Designing a minibinder against a bacterial blue copper domain protein

An arginine projects from a strand of the target, offering a binder both a positive charge and a long side chain to lie against. The target is a bacterial protein containing a blue (type 1) copper domain, and the binder is a 64-residue miniprotein. All structures and outcomes here are computed, so every statement about binding reflects a predicted interface and not a measurement.

Target sequence: MDGRIHVLDLSEPLPHDQAFYNEQADSQRNELLSDARNDVHAAHAPPNSSHGVTAGAGEVTANAGGSRTVSALRFSHGSIKISAGQTVEWDNQDPVTPHTITFGPEPPDLVDPSPDVTVDPDGARHAIIDSTSDSTHSGFIVAAPQERLGLPQAPLGVTRFRVTFPNAGTFPYICALHDDLGMTGTVIVHH

Starting binder: EDDDFSTKTYVFYDSDGKVEKVIVTVARDGFVVKIEDNVNIDSEEELAEVVAESLEIAKEILEQ

In silico complex, binder last:
Amino acid sequence: MDGRIHVLDLSEPLPHDQAFYNEQADSQRNELLSDARNDVHAAHAPPNSSHGVTAGAGEVTANAGGSRTVSALRFSHGSIKISAGQTVEWDNQDPVTPHTITFGPEPPDLVDPSPDVTVDPDGARHAIIDSTSDSTHSGFIVAAPQERLGLPQAPLGVTRFRVTFPNAGTFPYICALHDDLGMTGTVIVHH
Amino acid sequence: EDDDFSTKTYVFYDSDGKVEKVIVTVARDGFVVKIEDNVNIDSEEELAEVVAESLEIAKEILEQ
């Protein structure tokens, strides 16, 4: 799970009035907001690899009364530019929200990848898009730490999706789960 | 007030009819925030307060 957990220590007696605890709650809310904003701003930073895109990011706060997760439902760098023959890799950094990377029409079943998708030796899913009329669908992509912990629900690579683009063009894509909220991106491939 | 935002709210109940989870999604200009609250709520007033707070948090994130 790639995210931060914010924990409140409520084990001590309550030595303060209601105004103090309201201020503490505001401070914890502001910290969560700052972390979520940092997740959004990190999407504008240069990626660790020149062809990587983050598909979602999130933060978790836990306390005695429950938990709250804030999720940024977006692709980093809404638009990424590569050369023909190169590969883009998406990974999900949201501890609770699955995403998809979908080119072309949405399939009726969003959980499973489309039939053209293969699995690389390191477990990442991989597709090839030759032209703007091609379609592919990643299936659900989940947070990397769950995959790296050997969870039985996924083979290696369900945390990452790769697409190789042999030819130049402009290739729009969506998260099929969140496209109605505007979670979209574009791969621009030049010669 | 909400002219620039697209919102959805989802409420999930446990077997006793209490609210166990509230999910709020807010979008603007291709930026989307989801707030997921795991709770234990049995009143409509408290549910409305959680939804309003989650909407406020999400909008504040999007306005930066």

That arginine is Arg68. The binder's third strand runs alongside it, forming backbone hydrogen bonds with target Ser67, Thr69, Ser71 and Leu73, while binder Asp37 and Glu53 pair with its charge. The binder's helix lies against a target helix bearing Arg29, Leu33, Ala36 and Arg37. Each candidate mutates the binder and is compared with the running best, initially this design.

Ala27→Phe + Ser54→Asp ranks far lower. Ala27, on the second strand, has no consistent contact with the target, and Ser54, on the helix, only grazes target Arg68. The candidate yields no reliable pose, so its contacts cannot show which mutation is responsible.

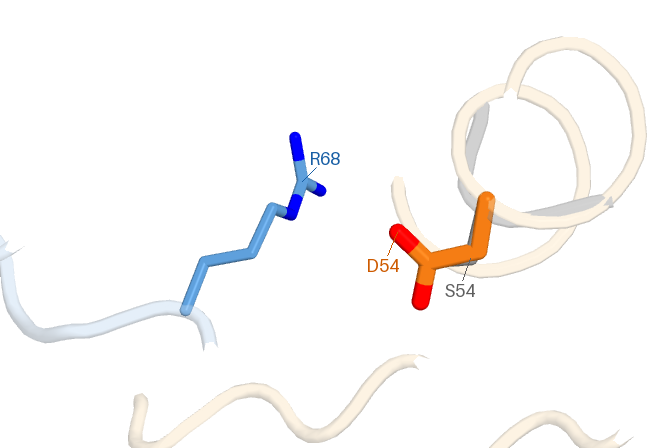
Ser54→Asp near target Arg68, with the candidate laid onto the earlier pose, the old side chain gray, the new one orange and target residues blue. These views use one predicted model apiece and draw its polar contacts as dashes; only those that persist from model to model count as bonds in the text.

Gly30→Asp + Val32→Ala is predicted to bind much more tightly and becomes the running best. Ala32 keeps valine's backbone hydrogen bond to target Leu73 and still nestles against Leu73 and Leu181. Loop residue Asp30 makes only light contacts, and binder Phe31 gains target Ala72. A smaller side chain at 32 may let the strands settle together, though the two mutations are not tested separately.

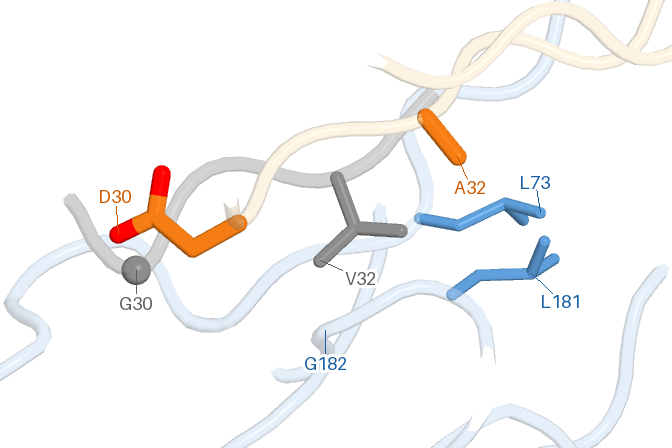
Val32→Ala and Gly30→Asp with target Leu73, Leu181 and Gly182.

With Glu36→Met + Ile61→Val, the ranking is essentially unchanged. Met36 preserves the backbone bond to target Thr69 and adds contact with Val96. On the helix, the shorter Val61 trades packing against target Val40 for glancing contacts, and the pose shifts. A gain and a loss may cancel, or neither may matter much.

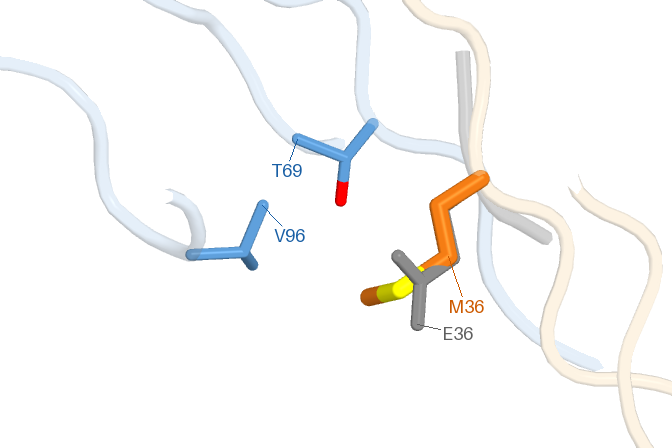
Glu36→Met with target Thr69 and Val96.

Tyr13→Arg + Asp29→Gly ranks about level with the running best. Arg13, on the first strand, gives up tyrosine's contact with target His6, and Gly29 loses a faint touch on Leu181 and Gly182. The binder shifts and exchanges a few other contacts, suggesting that neither original side chain is essential.

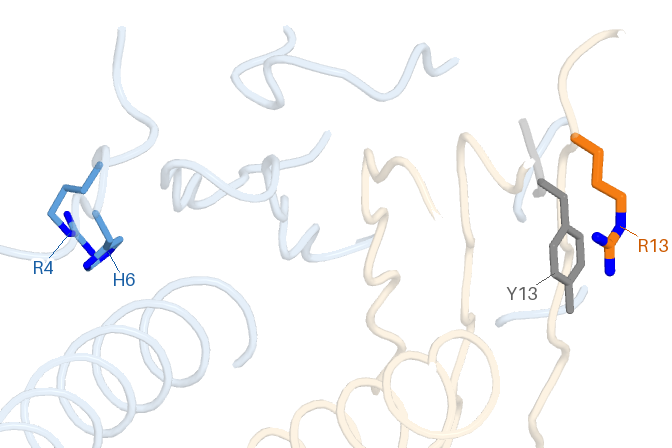
Tyr13→Arg with target Arg4 and His6.

Tyr10→Met + Asn38→Thr makes no real difference to predicted binding. Position 10 only brushes the start of the target chain with either residue. Thr38 loses asparagine's side-chain hydrogen bond to target Ser67 but retains the backbone bond, which is probably the more useful of the two.

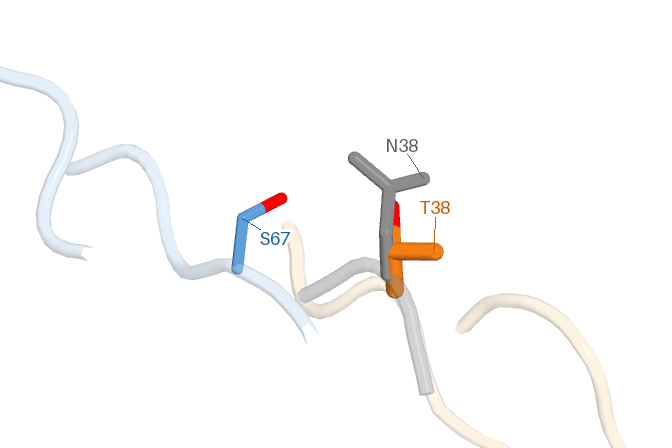
Asn38→Thr with target Ser67.

Ala32→Phe + Lys59→Phe is predicted to bind far more weakly, and no dependable pose emerges. Lys59 has no regular target contact, whereas Ala32 sits directly against target Leu73 and Leu181. A ring crowding that spot is the likelier cause, although an effect of Phe59 on the binder's helix cannot be excluded.

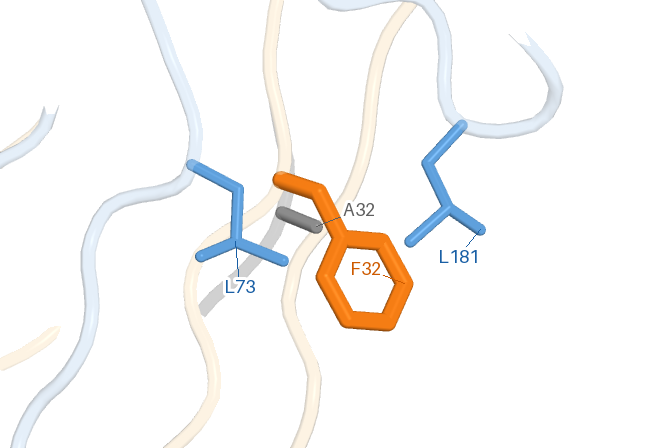
Ala32→Phe with target Leu73 and Leu181.

Ala32→Leu + Ile35→Glu also falls far down the ranking, again without a trustworthy pose. Leucine adds bulk beside target Leu73 and Leu181, and glutamate puts a charge where Ile35 rests on Val70 and Arg68. Either could disturb the paired strands, so even an acid close to an arginine is no assured gain.

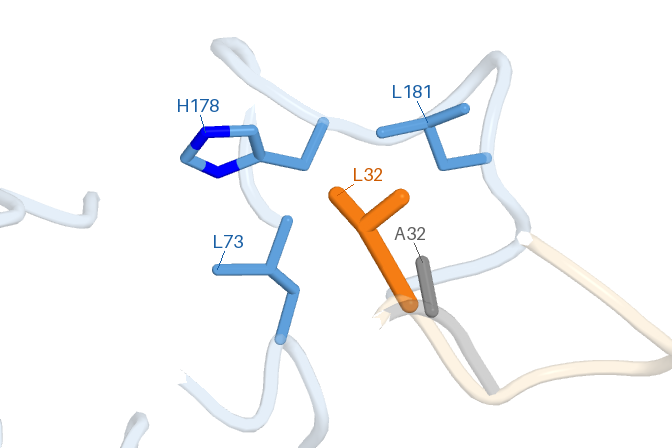
Ala32→Leu, laid onto the earlier pose, with target Leu73, His178 and Leu181.

Tyr10→Trp + Glu53→Phe ranks lower. Trp10 makes no lasting contact with the target. Phe53 lies against target Gln28, Arg29 and Leu32, but cannot form glutamate's salt bridge to Arg68. Extra packing also appears around Leu73 and Leu181, yet it apparently fails to make up for the missing charge pair.

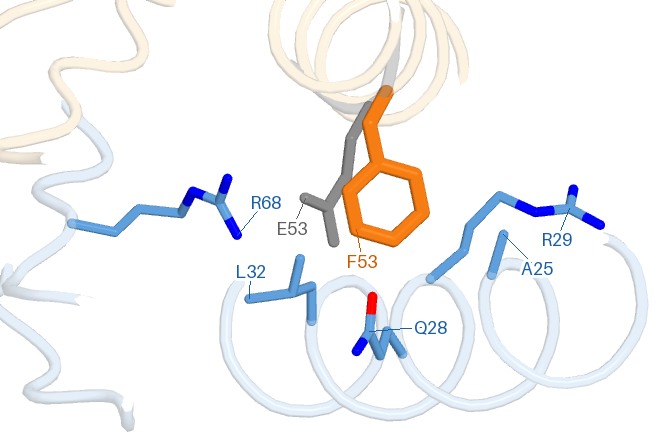
Glu53→Phe with target Ala25, Gln28, Arg29, Leu32 and Arg68.

Tyr13→Arg + Leu55→Lys leaves the ranking where it is. Position 13 again lets go of target His6, and position 55 stays clear of the target with either residue. As the pose moves, binder Lys8 gains a salt bridge to target Asp180 and binder Glu56 loses its own to Arg29. The His6 contact once more looks dispensable.

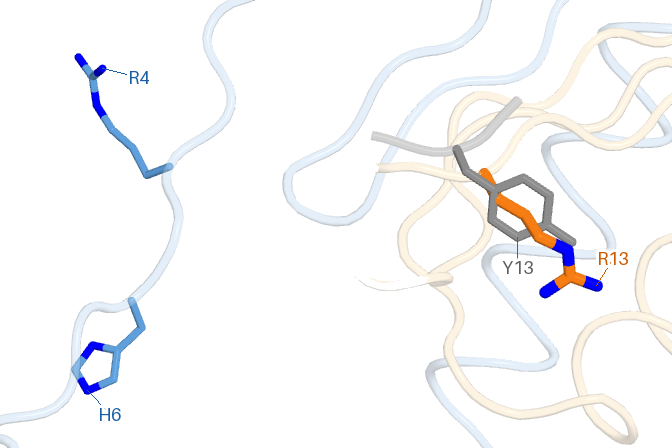
Tyr13→Arg beside target Arg4 and His6.

For Ala27→Gly + Asp29→Glu, predicted binding is about the same. Gly27 gives up alanine's slight contact with target Leu181, while Glu29 skims Leu181 and Gly182 just as aspartate does. The pose shifts, but neither mutation establishes a firm hold on this patch.

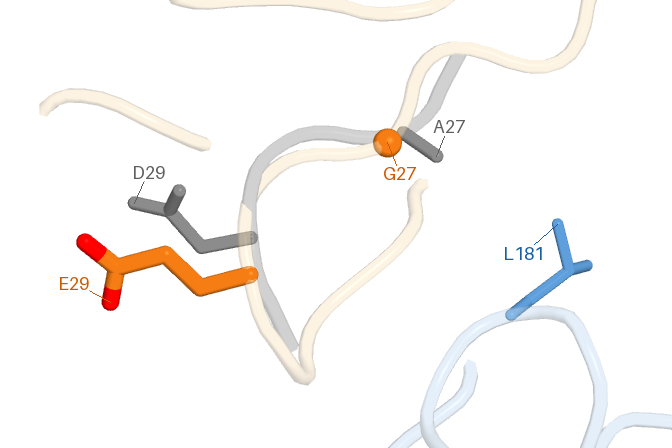
Asp29→Glu and Ala27→Gly with target Leu181.

Ala27→Gln + Glu53→Asp ranks higher and takes over as the running best. Gln27 is long enough to lean on target Leu181 and hydrogen-bond to its backbone. In the shifted pose, Asp53 forms salt bridges with both Arg29 and Arg68, where glutamate engages only Arg68. Binder Ile61 loses contact with target Val40. Both mutations add plausible interactions, and the credit cannot be divided here.

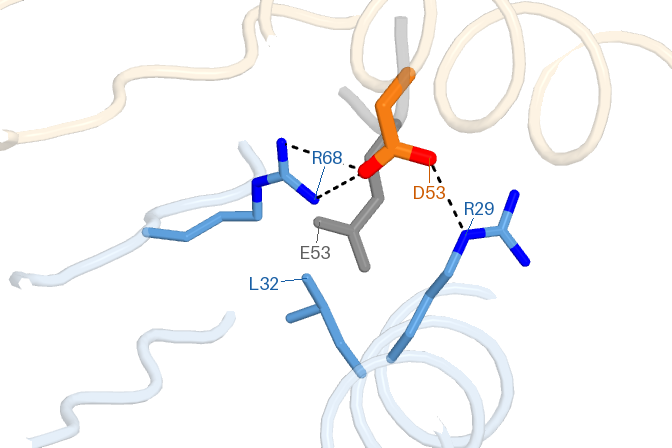
Glu53→Asp with target Arg29, Leu32 and Arg68.

Glu20→Thr + Ala32→Met is predicted to bind much more weakly. Position 20 is away from the target in both designs. Met32 keeps the backbone bond to target Leu73 and contact with Leu181, but no longer packs against Leu73. Binder Lys34 loses its packing against Thr97, and Asp53 and Ile57 both lose Arg29. Together with the phenylalanine and leucine results, this suggests that bulk at 32 unsettles the wider interface.

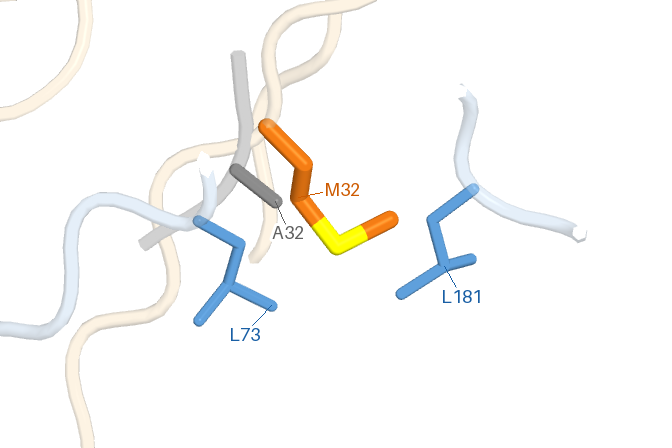
Ala32→Met with target Leu73 and Leu181.

Glu36→Leu + Glu56→Asp ranks neither higher nor lower. Leu36 maintains the backbone bond to target Thr69 and adds nothing further. The shorter Asp56 only just reaches target Arg29 and loses the salt bridge. That loss may be tolerable because binder Asp53 also supplies a negative charge to Arg29.

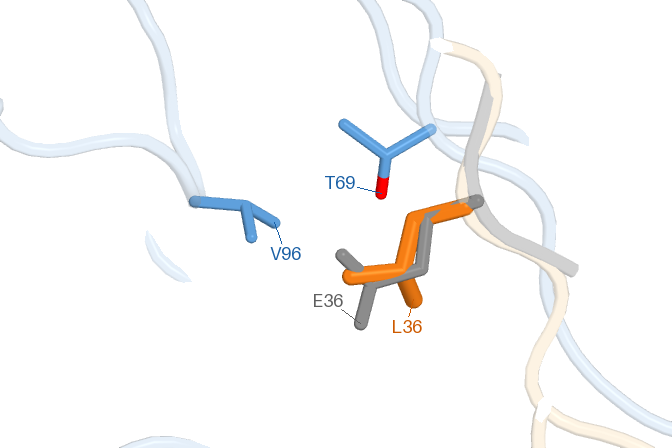
Glu36→Leu with target Thr69 and Val96.

Gln27→Val + Gln64→Glu yields no appreciable change in rank. Val27 still contacts target Leu181 but cannot hydrogen-bond to its backbone. At the binder's C-terminus, Glu64 adds a salt bridge to its existing contact with target Arg37. The two may offset each other, or both bonds may contribute little. Gln27 and Gln64 stay in the running best.

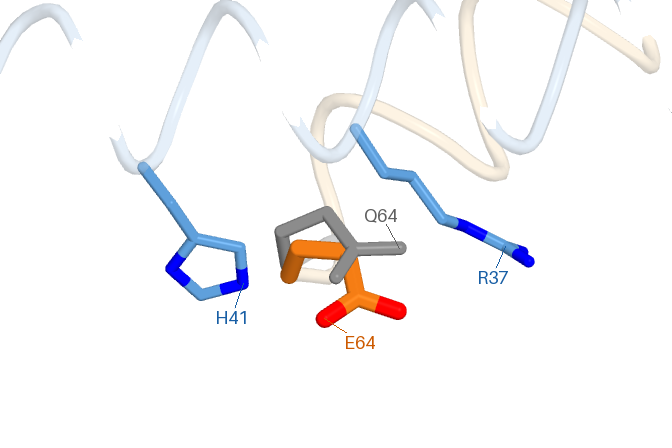
Gln64→Glu with target Arg37 and His41.

Weaker binding is predicted for Glu36→Asp + Asp53→Trp. Asp36 holds the same backbone bond to target Thr69. Trp53 spreads over target Arg29, Leu32 and Arg68 but forfeits the salt bridges to both arginines, and binder Ile57 slips off Arg29. The lost charge is the more evident explanation, though aspartate also tends to suit strands poorly.

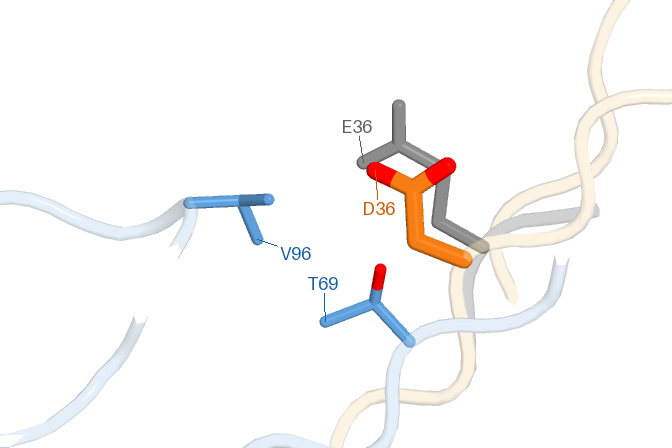
Glu36→Asp with target Thr69 and Val96.

Glu20→Gln + Asp53→Tyr ranks below the running best. Position 20 remains out of contact. Tyr53 rests on target Arg29 without either salt bridge, while binder Ser54 loses a hydrogen bond to Arg68 and Ile57 loses Arg29. Every candidate with an aromatic residue at 53 ranks lower, which points to a preference for an acid between these arginines.

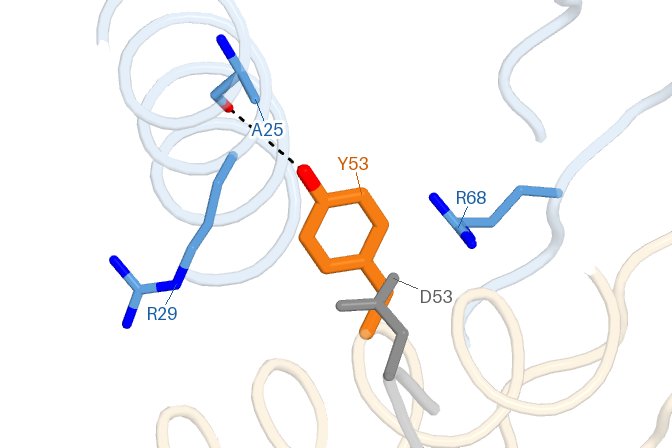
Asp53→Tyr with target Ala25, Arg29 and Arg68.

Thr25→Phe + Val33→Ser drops far lower in the ranking. On the second strand, Phe25 extends threonine's contact with target Leu181 to Leu73 as well. Ser33 grazes only Ser71, where valine also brushes Val70. The pose shifts and binder Ile57 parts from target Arg29. The ring may crowd the two leucines, or serine may support the pairing strand less well than a branched, nonpolar residue.

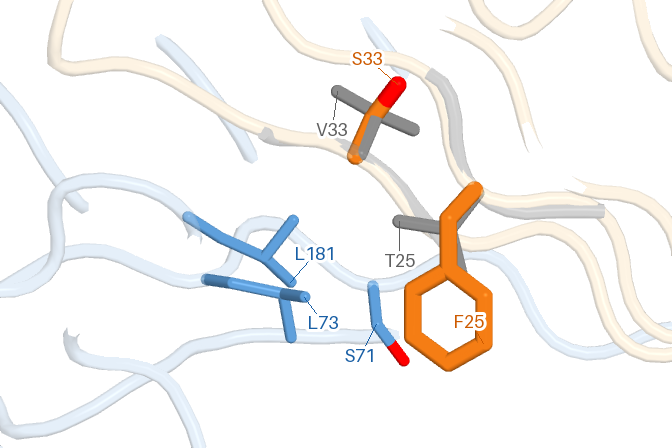
Thr25→Phe and Val33→Ser with target Ser71, Leu73 and Leu181, the old binder laid onto the new pose.

Val33→Ile + Glu36→Thr is predicted to bind more tightly and becomes the running best. Ile33 packs against target Ala72, where valine makes only marginal contacts with the strand, and Thr36 keeps the backbone bond to Thr69. Binder Lys34 gains contact with Leu73, while Gln64 leaves Arg37. Isoleucine may fill the space better and threonine may steady the strand, but neither is tested alone.

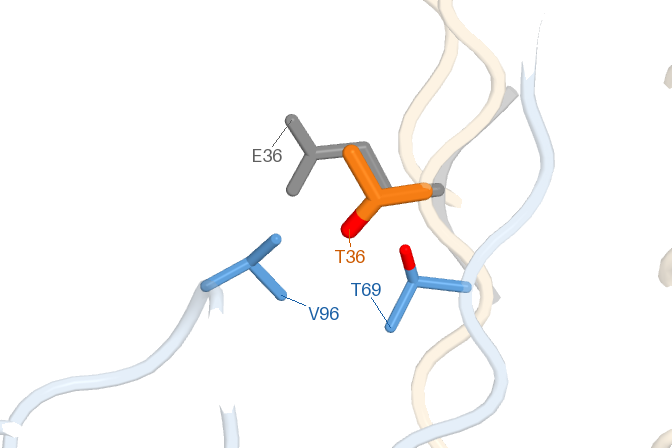
Glu36→Thr with target Thr69 and Val96.

This design is the best overall. It carries Ala27→Gln + Gly30→Asp + Val32→Ala + Val33→Ile + Glu36→Thr + Glu53→Asp, ranks far higher than the start and has a confidently predicted interface.

Final binder: EDDDFSTKTYVFYDSDGKVEKVIVTVQRDDFAIKITDNVNIDSEEELAEVVADSLEIAKEILEQ

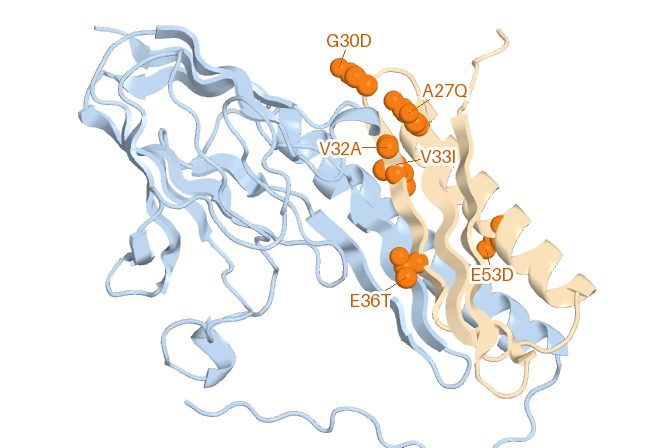
The final complex, with the target pale blue, the binder pale orange and side chains that differ from the start as orange spheres.

The predictions favor a binder that pairs a strand with the target's, with the backbones of binder residues 32, 34, 36 and 38 bonded to target Leu73, Ser71, Thr69 and Ser67. Position 32 does best small, as alanine against Leu181. Isoleucines at 33 and 35 cover target Ala72, Val70 and Arg68, flanked by binder Phe31 against Val40, Ala72 and Arg74, and Lys34 hydrogen-bonded to Thr97. Position 36 accepts several side chains, with threonine in the best design. Glutamine at 27 reaches Leu181, although valine is tolerated alongside Glu64.

The target's arginines are best met with acids in these models. Binder Asp53 bridges Arg29 and Arg68, supported by Asp37 and Ser54 at Arg68 and by Glu56 and Glu60 at Arg29, with Glu60 also reaching Arg37. Binder Ile57 and Ile61 supply nonpolar contact along the target helix. The clearest things to avoid are large side chains at 32 and aromatic ones at 53. Phenylalanine at 25 or 27, serine at 33, glutamate at 35 and aspartate at 54 also warrant caution, though each appears only with a second mutation that could explain its poor rank.